# Fitting a nanobody to a UPF0235 protein

The target is UPF0235 protein DCX07_04440 from Planctomycetota, or possibly one domain of it: MRQQAGGVVVAVKAVPGASRDRVVGVLGDCLKIATSTAAEKGKANRALAAALADVLGVSPKSVELVSGPTSPRKEFLVTGLSADEARRRLTEA

The starting binder is a nanobody: EVQLLESGGGLVQPGGSLRLSCAASGFTVGYHYMSWVRQAPGKGPEWVSGIKRFKDTTYYADSVQGRFTISRDNSKNTLYLQMNSLRAEDTAVYYCARSRVIGPYPATDPDDFDSRGQGTLVTVSS

Computed backbone of the complex, before any changes:
């Protein structure tokens, strides 16, 4: 997880097969989210952005996909949090 | 290691009040959807109340709406349940529970909770 201009970049990996979206854990600096959303490209990315926003306690508008639109490992720019605070919230998710 | 310790239960007359506490360690209470779940003798678990991560938005089962108030003190990492106007049917073991479910709605299915304490007994009897 790294600081960039305007925010912090957070890595997310989707894990399929959940009946409800939920936090699976953190591996390294990558948040793993089990998702109930079908593998439709745009809907999956929007669902992951919304899930990350919920985990971090920020508006969905503060989360923007910046890498990996078709990859299982994606990166999102999160504004409104410092890297230290984002790390705390993620390691305790 | 995640630990939840409930306290504040006891014997109380109908119409009385109790305040339950749940001291949490190993995680930050305010980062999760937290709930109170109760289990009456011979019955399955029943979700009672929940509080949204980061915000003071609260939710209640119909059976307790208007009588119970969930709250959180982030400085003490502690969850509370203020129970007023208690009735005999409120008799149960009350558990504090954590959920990792994500989304705009609280987890209300007891199977969605990944941690809970050992519980505190509330008995409402004349």
């Amino acid at each position: 997880m790294r600081q960039q201009a305007g925010g912090v970049v957070v890595a997310v990996k989707a894990v399929p097969g959940a009946s409800r979206d939920r936090v699976v854990g953190v591996l390294g600096d990558c948040l793993k989210i089990a998702t109930s959303t079908a593998a439709e490209k745009g809907k999956a990315n929007r669902a992951l952005a919304a899930a990350l926003a919920d985990v971090l306690g920020v508006s969905p508008k503060s989360v923007e996909l910046v890498s990996g639109p078709t990859s299982p490992r994606k990166e999102f720019l999160v504004t409104g949090l410092s890297a230290d605070e984002a790390r705390r919230r993620l390691t305790e998710a | 290691e995640v630990q939840l310790l409930e306290s504040g239960g006891g014997l109380v007359q109908p119409g009385g009040s109790l305040r339950l506490s749940c001291a949490a360690s190993g995680f930050t209470v305010g980062y999760h959807y937290m709930s109170w779940v109760r289990q009456a003798p011979g019955k399955g678990p029943e979700w009672v109340s929940g509080i949204k991560r980061f915000k003071d938005t609260t939710y209640y089962a119909d059976s307790v709406q208007g009588r119970f108030t969930i709250s959180r003190d982030n400085s003490k990492n502690t969850l509370y349940l203020q129970m007023n106007s208690l009735r005999a049917e409120d008799t149960a073991v009350y558990y504090c529970a954590r959920s990792r479910v994500i989304g705009p709605y609280p987890a209300t299915d007891p199977d969605d909770f990944d941690s809970r304490g050992q519980g505190t007994l509330v008995t409402v009897s004349s």

The target site spans a loop and strand at Arg20 to Val23, the strand residue Ile33, a helix around Asp54, and a helix from Glu85 to Glu92, followed by the terminal Ala93. The binder's CDR1 loop meets the terminal helix, CDR2 meets the Asp54 helix, and CDR3 runs along the loop and strand. Numbering is sequential, not by an antibody scheme.

All structures and effects on binding here are a prediction model's estimates, presumably reasonable but never measured. Each mutant is compared with its parent, the best design so far.

## R100N/I102V

In CDR3, Arg100 pairs backbones with target Val23 and hydrogen-bonds to Ala93. Binder Ile102 pairs with target Asp21 and nestles between the strands and the Asp54 helix. Can both side chains be shortened?

The mutant scores far below the parent. It has no reliable pose, so contacts cannot say which edit is responsible.

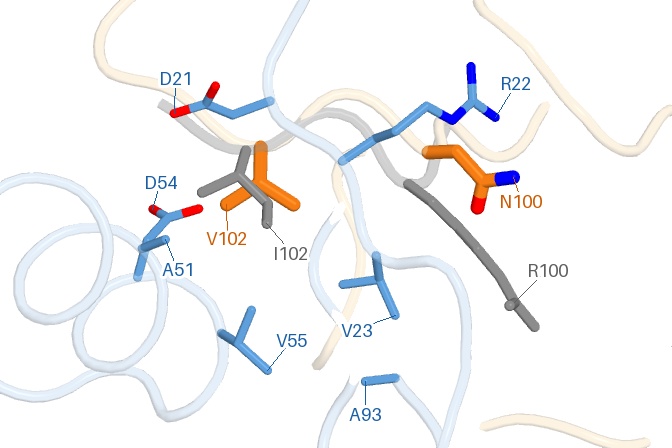
R100N/I102V on the parent's pose near target Asp21 and Val23, with old side chains gray, new ones orange and target residues blue. Throughout, dashed lines are the polar contacts of just the one model drawn; some don't hold up in repeat predictions, and the text doesn't count them.

## H32R/Y105R

His32 in CDR1 hydrogen-bonds to the backbone of target Glu92 and rests on Ala93, while Tyr105 in CDR3 grazes target Arg20. What do two arginines do?

Computed binding goes up, and this mutant becomes the parent. Arg32 keeps the histidine's contacts, Arg105 finds no steady partner, and binder Lys52 gains a salt bridge to target Asp54. Added positive charge may suit the site's acidic residues.

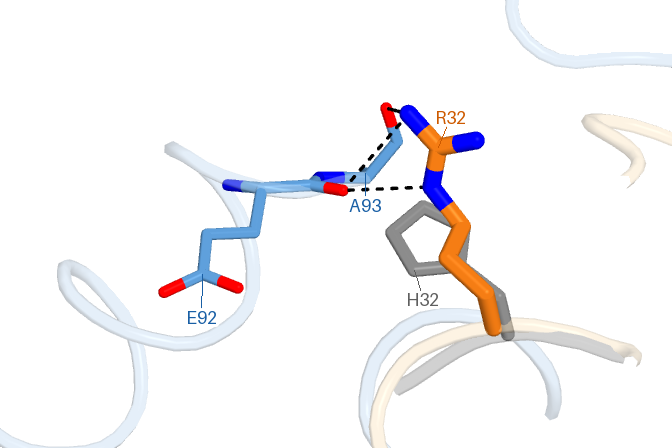
H32R beside target Glu92 and Ala93.

## Y31F/R53K/G103K

Tyr31 in CDR1 hydrogen-bonds to target Glu85. Arg53 in CDR2 forms a salt bridge with target Asp54, which Gly103 in CDR3 brushes. How do a phenylalanine and two lysines fare?

They are predicted to be strongly deleterious, and the binder's placement becomes uncertain. A lysine may not fit where glycine sat, though the edits cannot be separated.

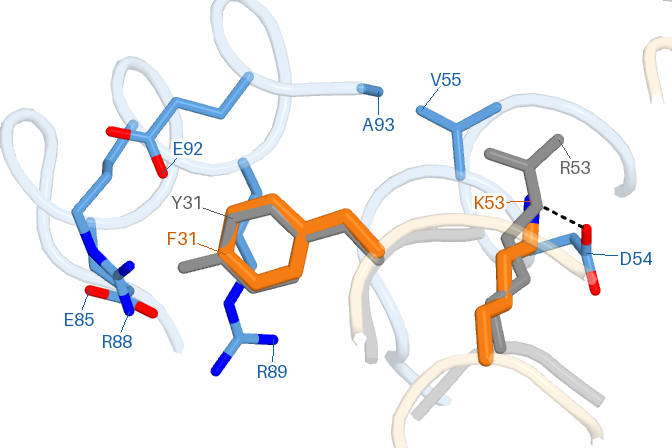
Y31F and R53K with target Asp54, Glu85 and Arg89.

## T28K/I102W

Thr28 in CDR1 holds target Glu92 through backbone and side-chain hydrogen bonds, and binder Ile102 sits against target Val23, Ile33 and Val55. Is there room for larger residues?

Computed binding goes down sharply, leaving no dependable pose. Tryptophan probably overfills the space, and lysine lacks threonine's hydroxyl.

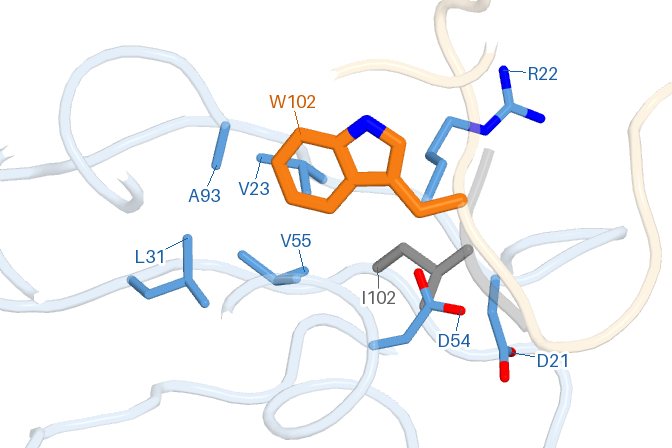
I102W on the parent's pose, among target Asp21, Val23 and Val55.

## Y31F/R32Y/R100N

Binder Tyr31 bonds to target Glu85, binder Arg32 to the backbone of target Glu92, and binder Arg100 to that of target Val23. What if all three change?

The mutant is inferior by the score. Tyr32 bonds to the target backbone at Glu92 and Ala93, and Asn100 adds bonds to target Arg22 and Val23. However, Phe31 cannot bond to Glu85, and binder Thr28 loses its backbone bond to Glu92. These CDR1 losses may outweigh the gains.

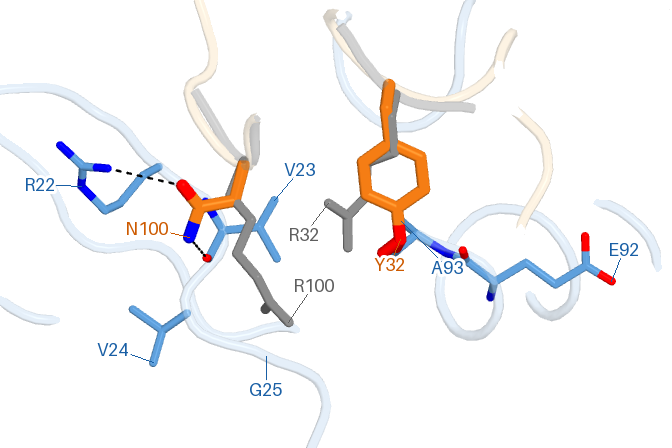
R100N and R32Y with target Arg22, Val23, Glu92 and Ala93.

## V101R/P106W

Val101 in CDR3 skims target Arg20, Asp21 and Arg22, and binder Pro106 just reaches Arg20. Would bigger side chains make more of these contacts?

The pair is expected to hurt badly, and no clear pose emerges. The new arginine may be repelled by the target's, and losing proline may loosen the loop.

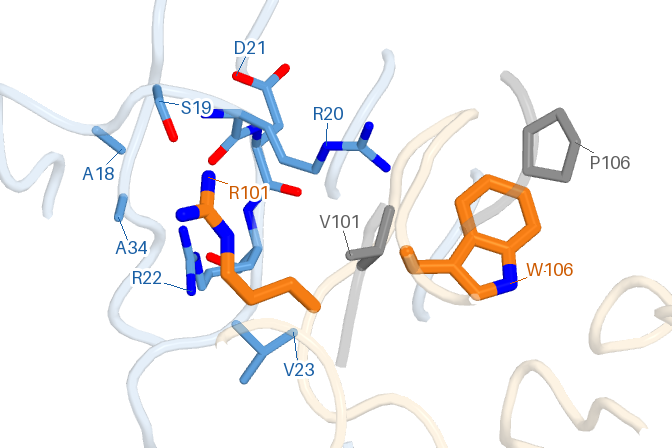
V101R/P106W on the parent's pose, near target Arg20, Asp21 and Arg22.

## Y31K/D112Q

Besides bonding to target Glu85, binder Tyr31 lies against target Arg89 and Glu92. Asp112 in CDR3 forms a salt bridge with target Arg20. What follows from adding one charge and removing another?

This mutant is far inferior by the score and cannot be placed with confidence. Losing an aromatic surface and a salt bridge together is a plausible cause.

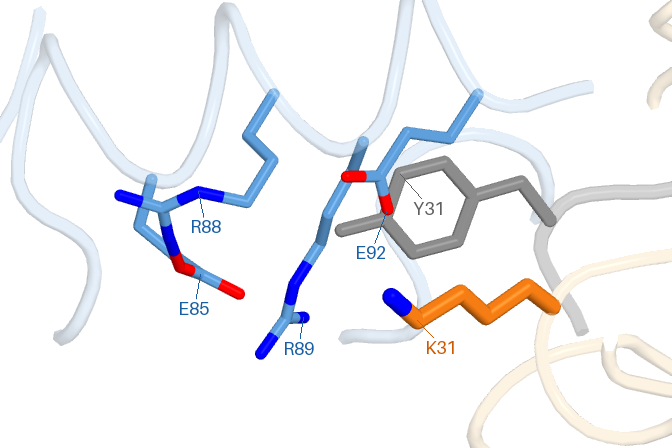
Y31K beside target Glu85, Arg88, Arg89 and Glu92.

## R32F/I102V

Binder Arg32 contacts target Glu92 and Ala93, while binder Ile102 reaches in to target Ile33. How do an aromatic ring and a shorter branched side chain compare?

The edits are predicted to be beneficial, and both carry forward. Phe32 leans on target Glu92, and Val102 keeps the backbone pairing with target Asp21 while touching less. Binder Arg53 now rests on target Asp54 and binder Arg100 regains its bond to target Ala93, though the Lys52 salt bridge goes. The loops may settle better overall, but the contacts give no clear explanation.

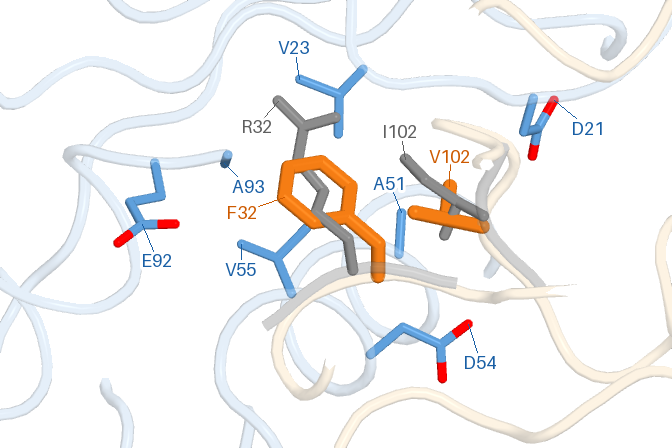
R32F/I102V with target Asp21, Ala51, Asp54 and Glu92.

## R100L/R105Y

The side chain of binder Arg100 touches target Val23 and bonds to Ala93, while the backbone of binder Arg105 now bonds to target Arg20. Are these arginines dispensable?

The mutant scores below the parent. The backbone bonds to Val23 and Arg20 survive, and binder Phe32 gains contact with Ala93, but Leu100 loses the arginine's side-chain contacts. That loss, or the reduced charge, may be the cost.

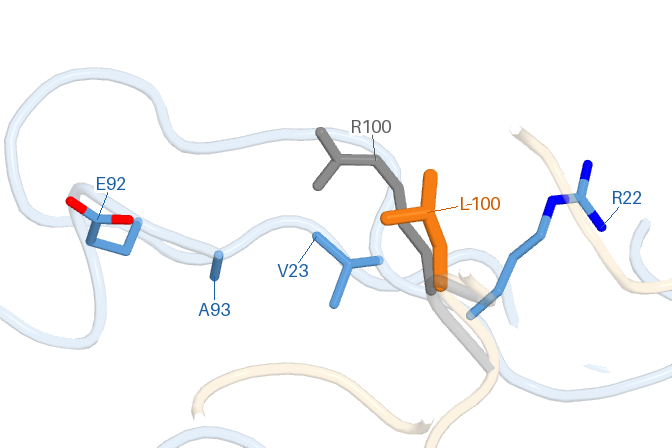
R100L near target Arg22, Val23 and Ala93.

## R100M/V102Y

Binder Arg100 links target Val23 and Ala93, and binder Val102 fits against target Asp21, Ala51 and Asp54. Can methionine and tyrosine take their places?

Computed binding goes down steeply, with no trustworthy pose. As with tryptophan, the likely trouble is a large ring at position 102, although methionine may contribute.

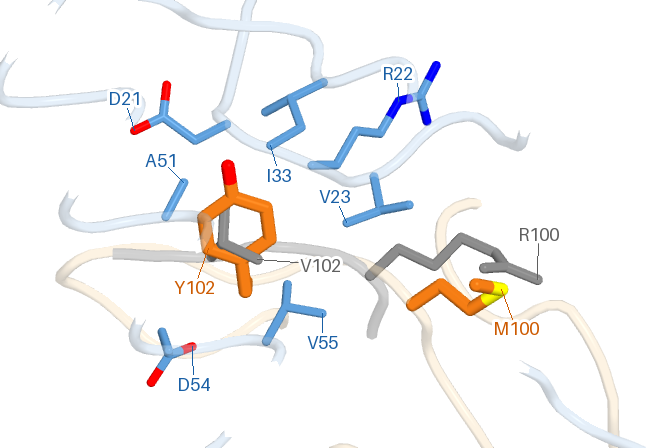
R100M/V102Y among target Asp21, Val23, Ile33 and Asp54.

## R53N/F54M/R100V

In CDR2, Arg53 rests on target Asp54, and its neighbour Phe54 covers target Val55, Leu56, Gly57 and Arg89. Binder Arg100 pairs with target Val23. What happens when both loops are edited?

The combination is predicted to be highly deleterious, and its pose is unresolved. It removes a broad ring and two positive charges, which may weaken both loops' hold at once.

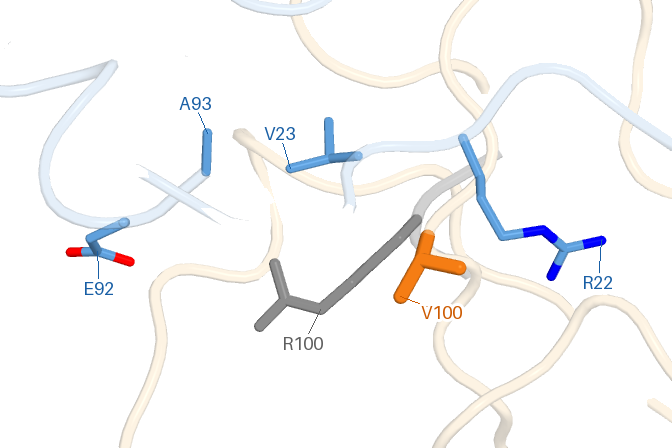
R100V on the parent's pose, near target Arg22, Val23 and Ala93.

## F27K/D112Q

Phe27 in CDR1 hardly reaches target Glu92, whereas binder Asp112 pairs with the charge of target Arg20. Is a lysine near the glutamate a fair trade for that aspartate?

The trade is expected to hurt. Lys27 only grazes the target's last residues, Gln112 only brushes Arg20, and binder Arg100 loses its bond to target Ala93. A salt bridge seems to have been given up for little return.

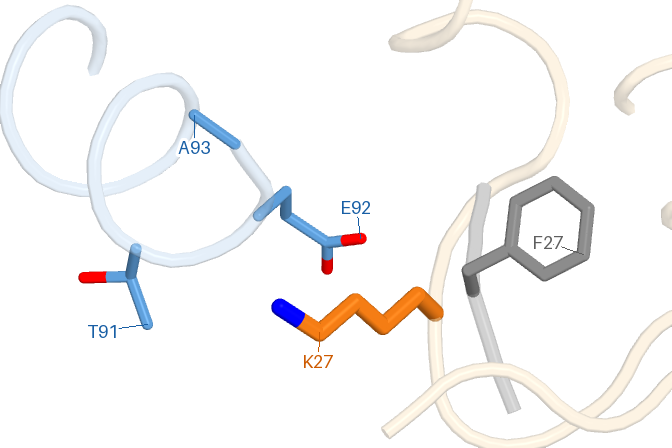
F27K beside target Thr91, Glu92 and Ala93.

## F27R/R100Q

Binder Phe27 sits at the fringe of target Glu92, and binder Arg100 bonds to target Val23 and Ala93. What if the arginine moves to position 27, leaving glutamine at 100?

The result scores far below the parent. Arg27 does lie against Glu92, but binder Thr28 loses its hydrogen bonds there, and Gln100 keeps only the backbone pairing. The new arginine may displace a more valuable contact.

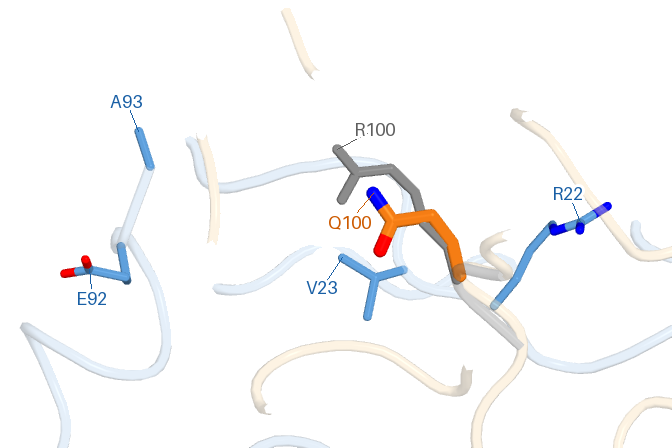
R100Q near target Val23, Glu92 and Ala93.

## V102I/R105G

Binder Val102 touches target Asp21, Ala51 and Asp54, and binder Arg105 bonds to target Arg20 through its backbone. Does it matter if one grows and the other loses its side chain?

The change is predicted to be neutral, so the parent stays. Ile102 again reaches target Val23, Ile33 and Val55. The binder backbone at 102, 104 and 105 bonds to Arg20, while binder Arg53 loses its packing against Asp54. More contacts need not mean a better design.

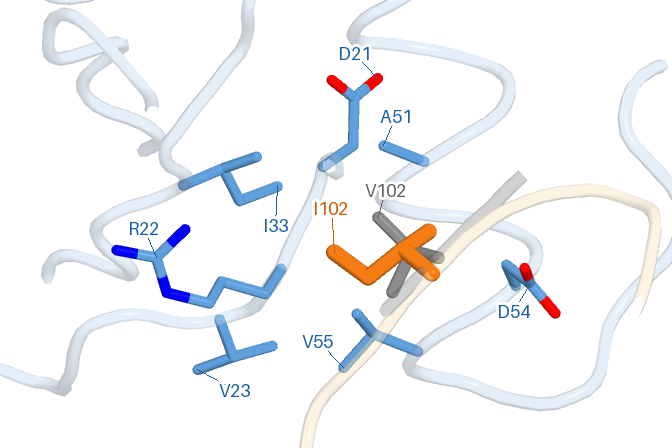
V102I among target Asp21, Val23, Ile33 and Val55.

## F54L/D112Q

Binder Phe54 spreads over target Val55 to Gly57 and Arg89, and binder Asp112 bridges to target Arg20. Will leucine and glutamine serve?

By the score, the mutant is far inferior, and it has no settled pose. The drop exceeds that of F27K/D112Q, suggesting that leucine replaces the ring poorly.

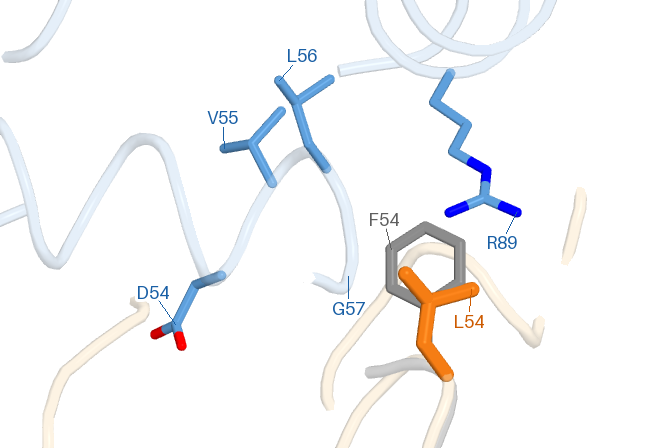
F54L on the parent's pose, with target Val55, Leu56, Gly57 and Arg89.

## R100N/A107P/D111I

In CDR3, Arg100 contacts target Val23 and Ala93. Binder Ala107 lightly touches target Arg20, and binder Asp111 has no steady partner. How does asparagine fare alongside proline and isoleucine?

Computed binding goes up, and all three edits are kept. Asn100 retains the backbone pairing and adds hydrogen bonds to target Arg22 and the Val23 backbone. Binder Asp112 gains a backbone bond to Arg22, and binder Arg53 a salt bridge to target Asp54, against which binder Val102 no longer packs.

Pro107 and Ile111 scarcely meet the target, so they may act by shaping the loop. R100N also appears in two losing mutants, so its value probably depends on its company.

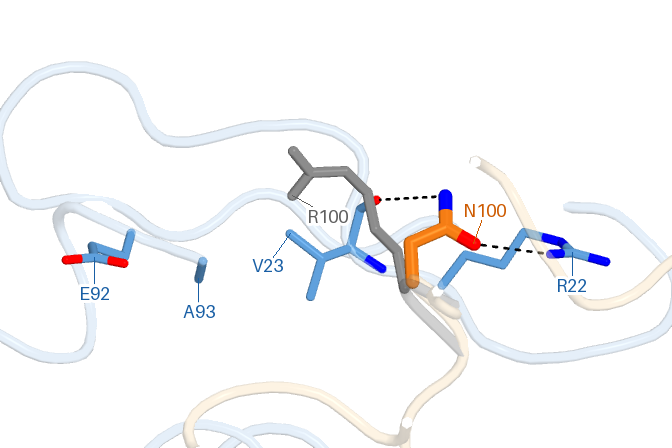
R100N beside target Arg22 and Val23.

## What this target wants from a binder

The best design carries H32F/R100N/I102V/Y105R/A107P/D111I, scores far above the start and has a confidently predicted interface: EVQLLESGGGLVQPGGSLRLSCAASGFTVGYFYMSWVRQAPGKGPEWVSGIKRFKDTTYYADSVQGRFTISRDNSKNTLYLQMNSLRAEDTAVYYCARSNVVGPRPPTDPIDFDSRGQGTLVTVSS

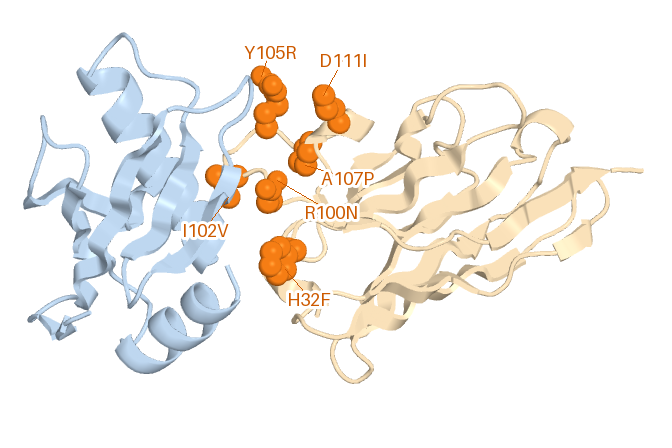
The final complex, with the target pale blue, the binder pale orange and side chains that differ from the start as orange spheres.

Every mutant combines edits, so preferences at single positions are inferences. The predictions favor a CDR3 whose backbone pairs with target Val23 and Asp21 through positions 100 and 102. Position 102 suits valine or isoleucine. Position 100 suits a side chain that makes its own hydrogen bonds, either arginine or, in a suitable setting, asparagine. Binder Gly103 lets the backbone bond to target Asp54, and binder Asp112 offers a negative charge to target Arg20 and Arg22.

In CDR2, the predictions favor Arg53 opposite target Asp54, and the ring of binder Phe54 between the two helices. In CDR1, they favor Thr28 bonded to target Glu92, with the binder's aromatic Tyr31 and Phe32 against the target's terminal stretch.

They weigh against large rings at 102, leucine, methionine, valine or glutamine at 100, and neutralizing Asp112. Mutants with a new positive charge at 27, 28, 31, 101 or 103 also all score below their parents, so a nearby acidic residue is not reason enough to add one.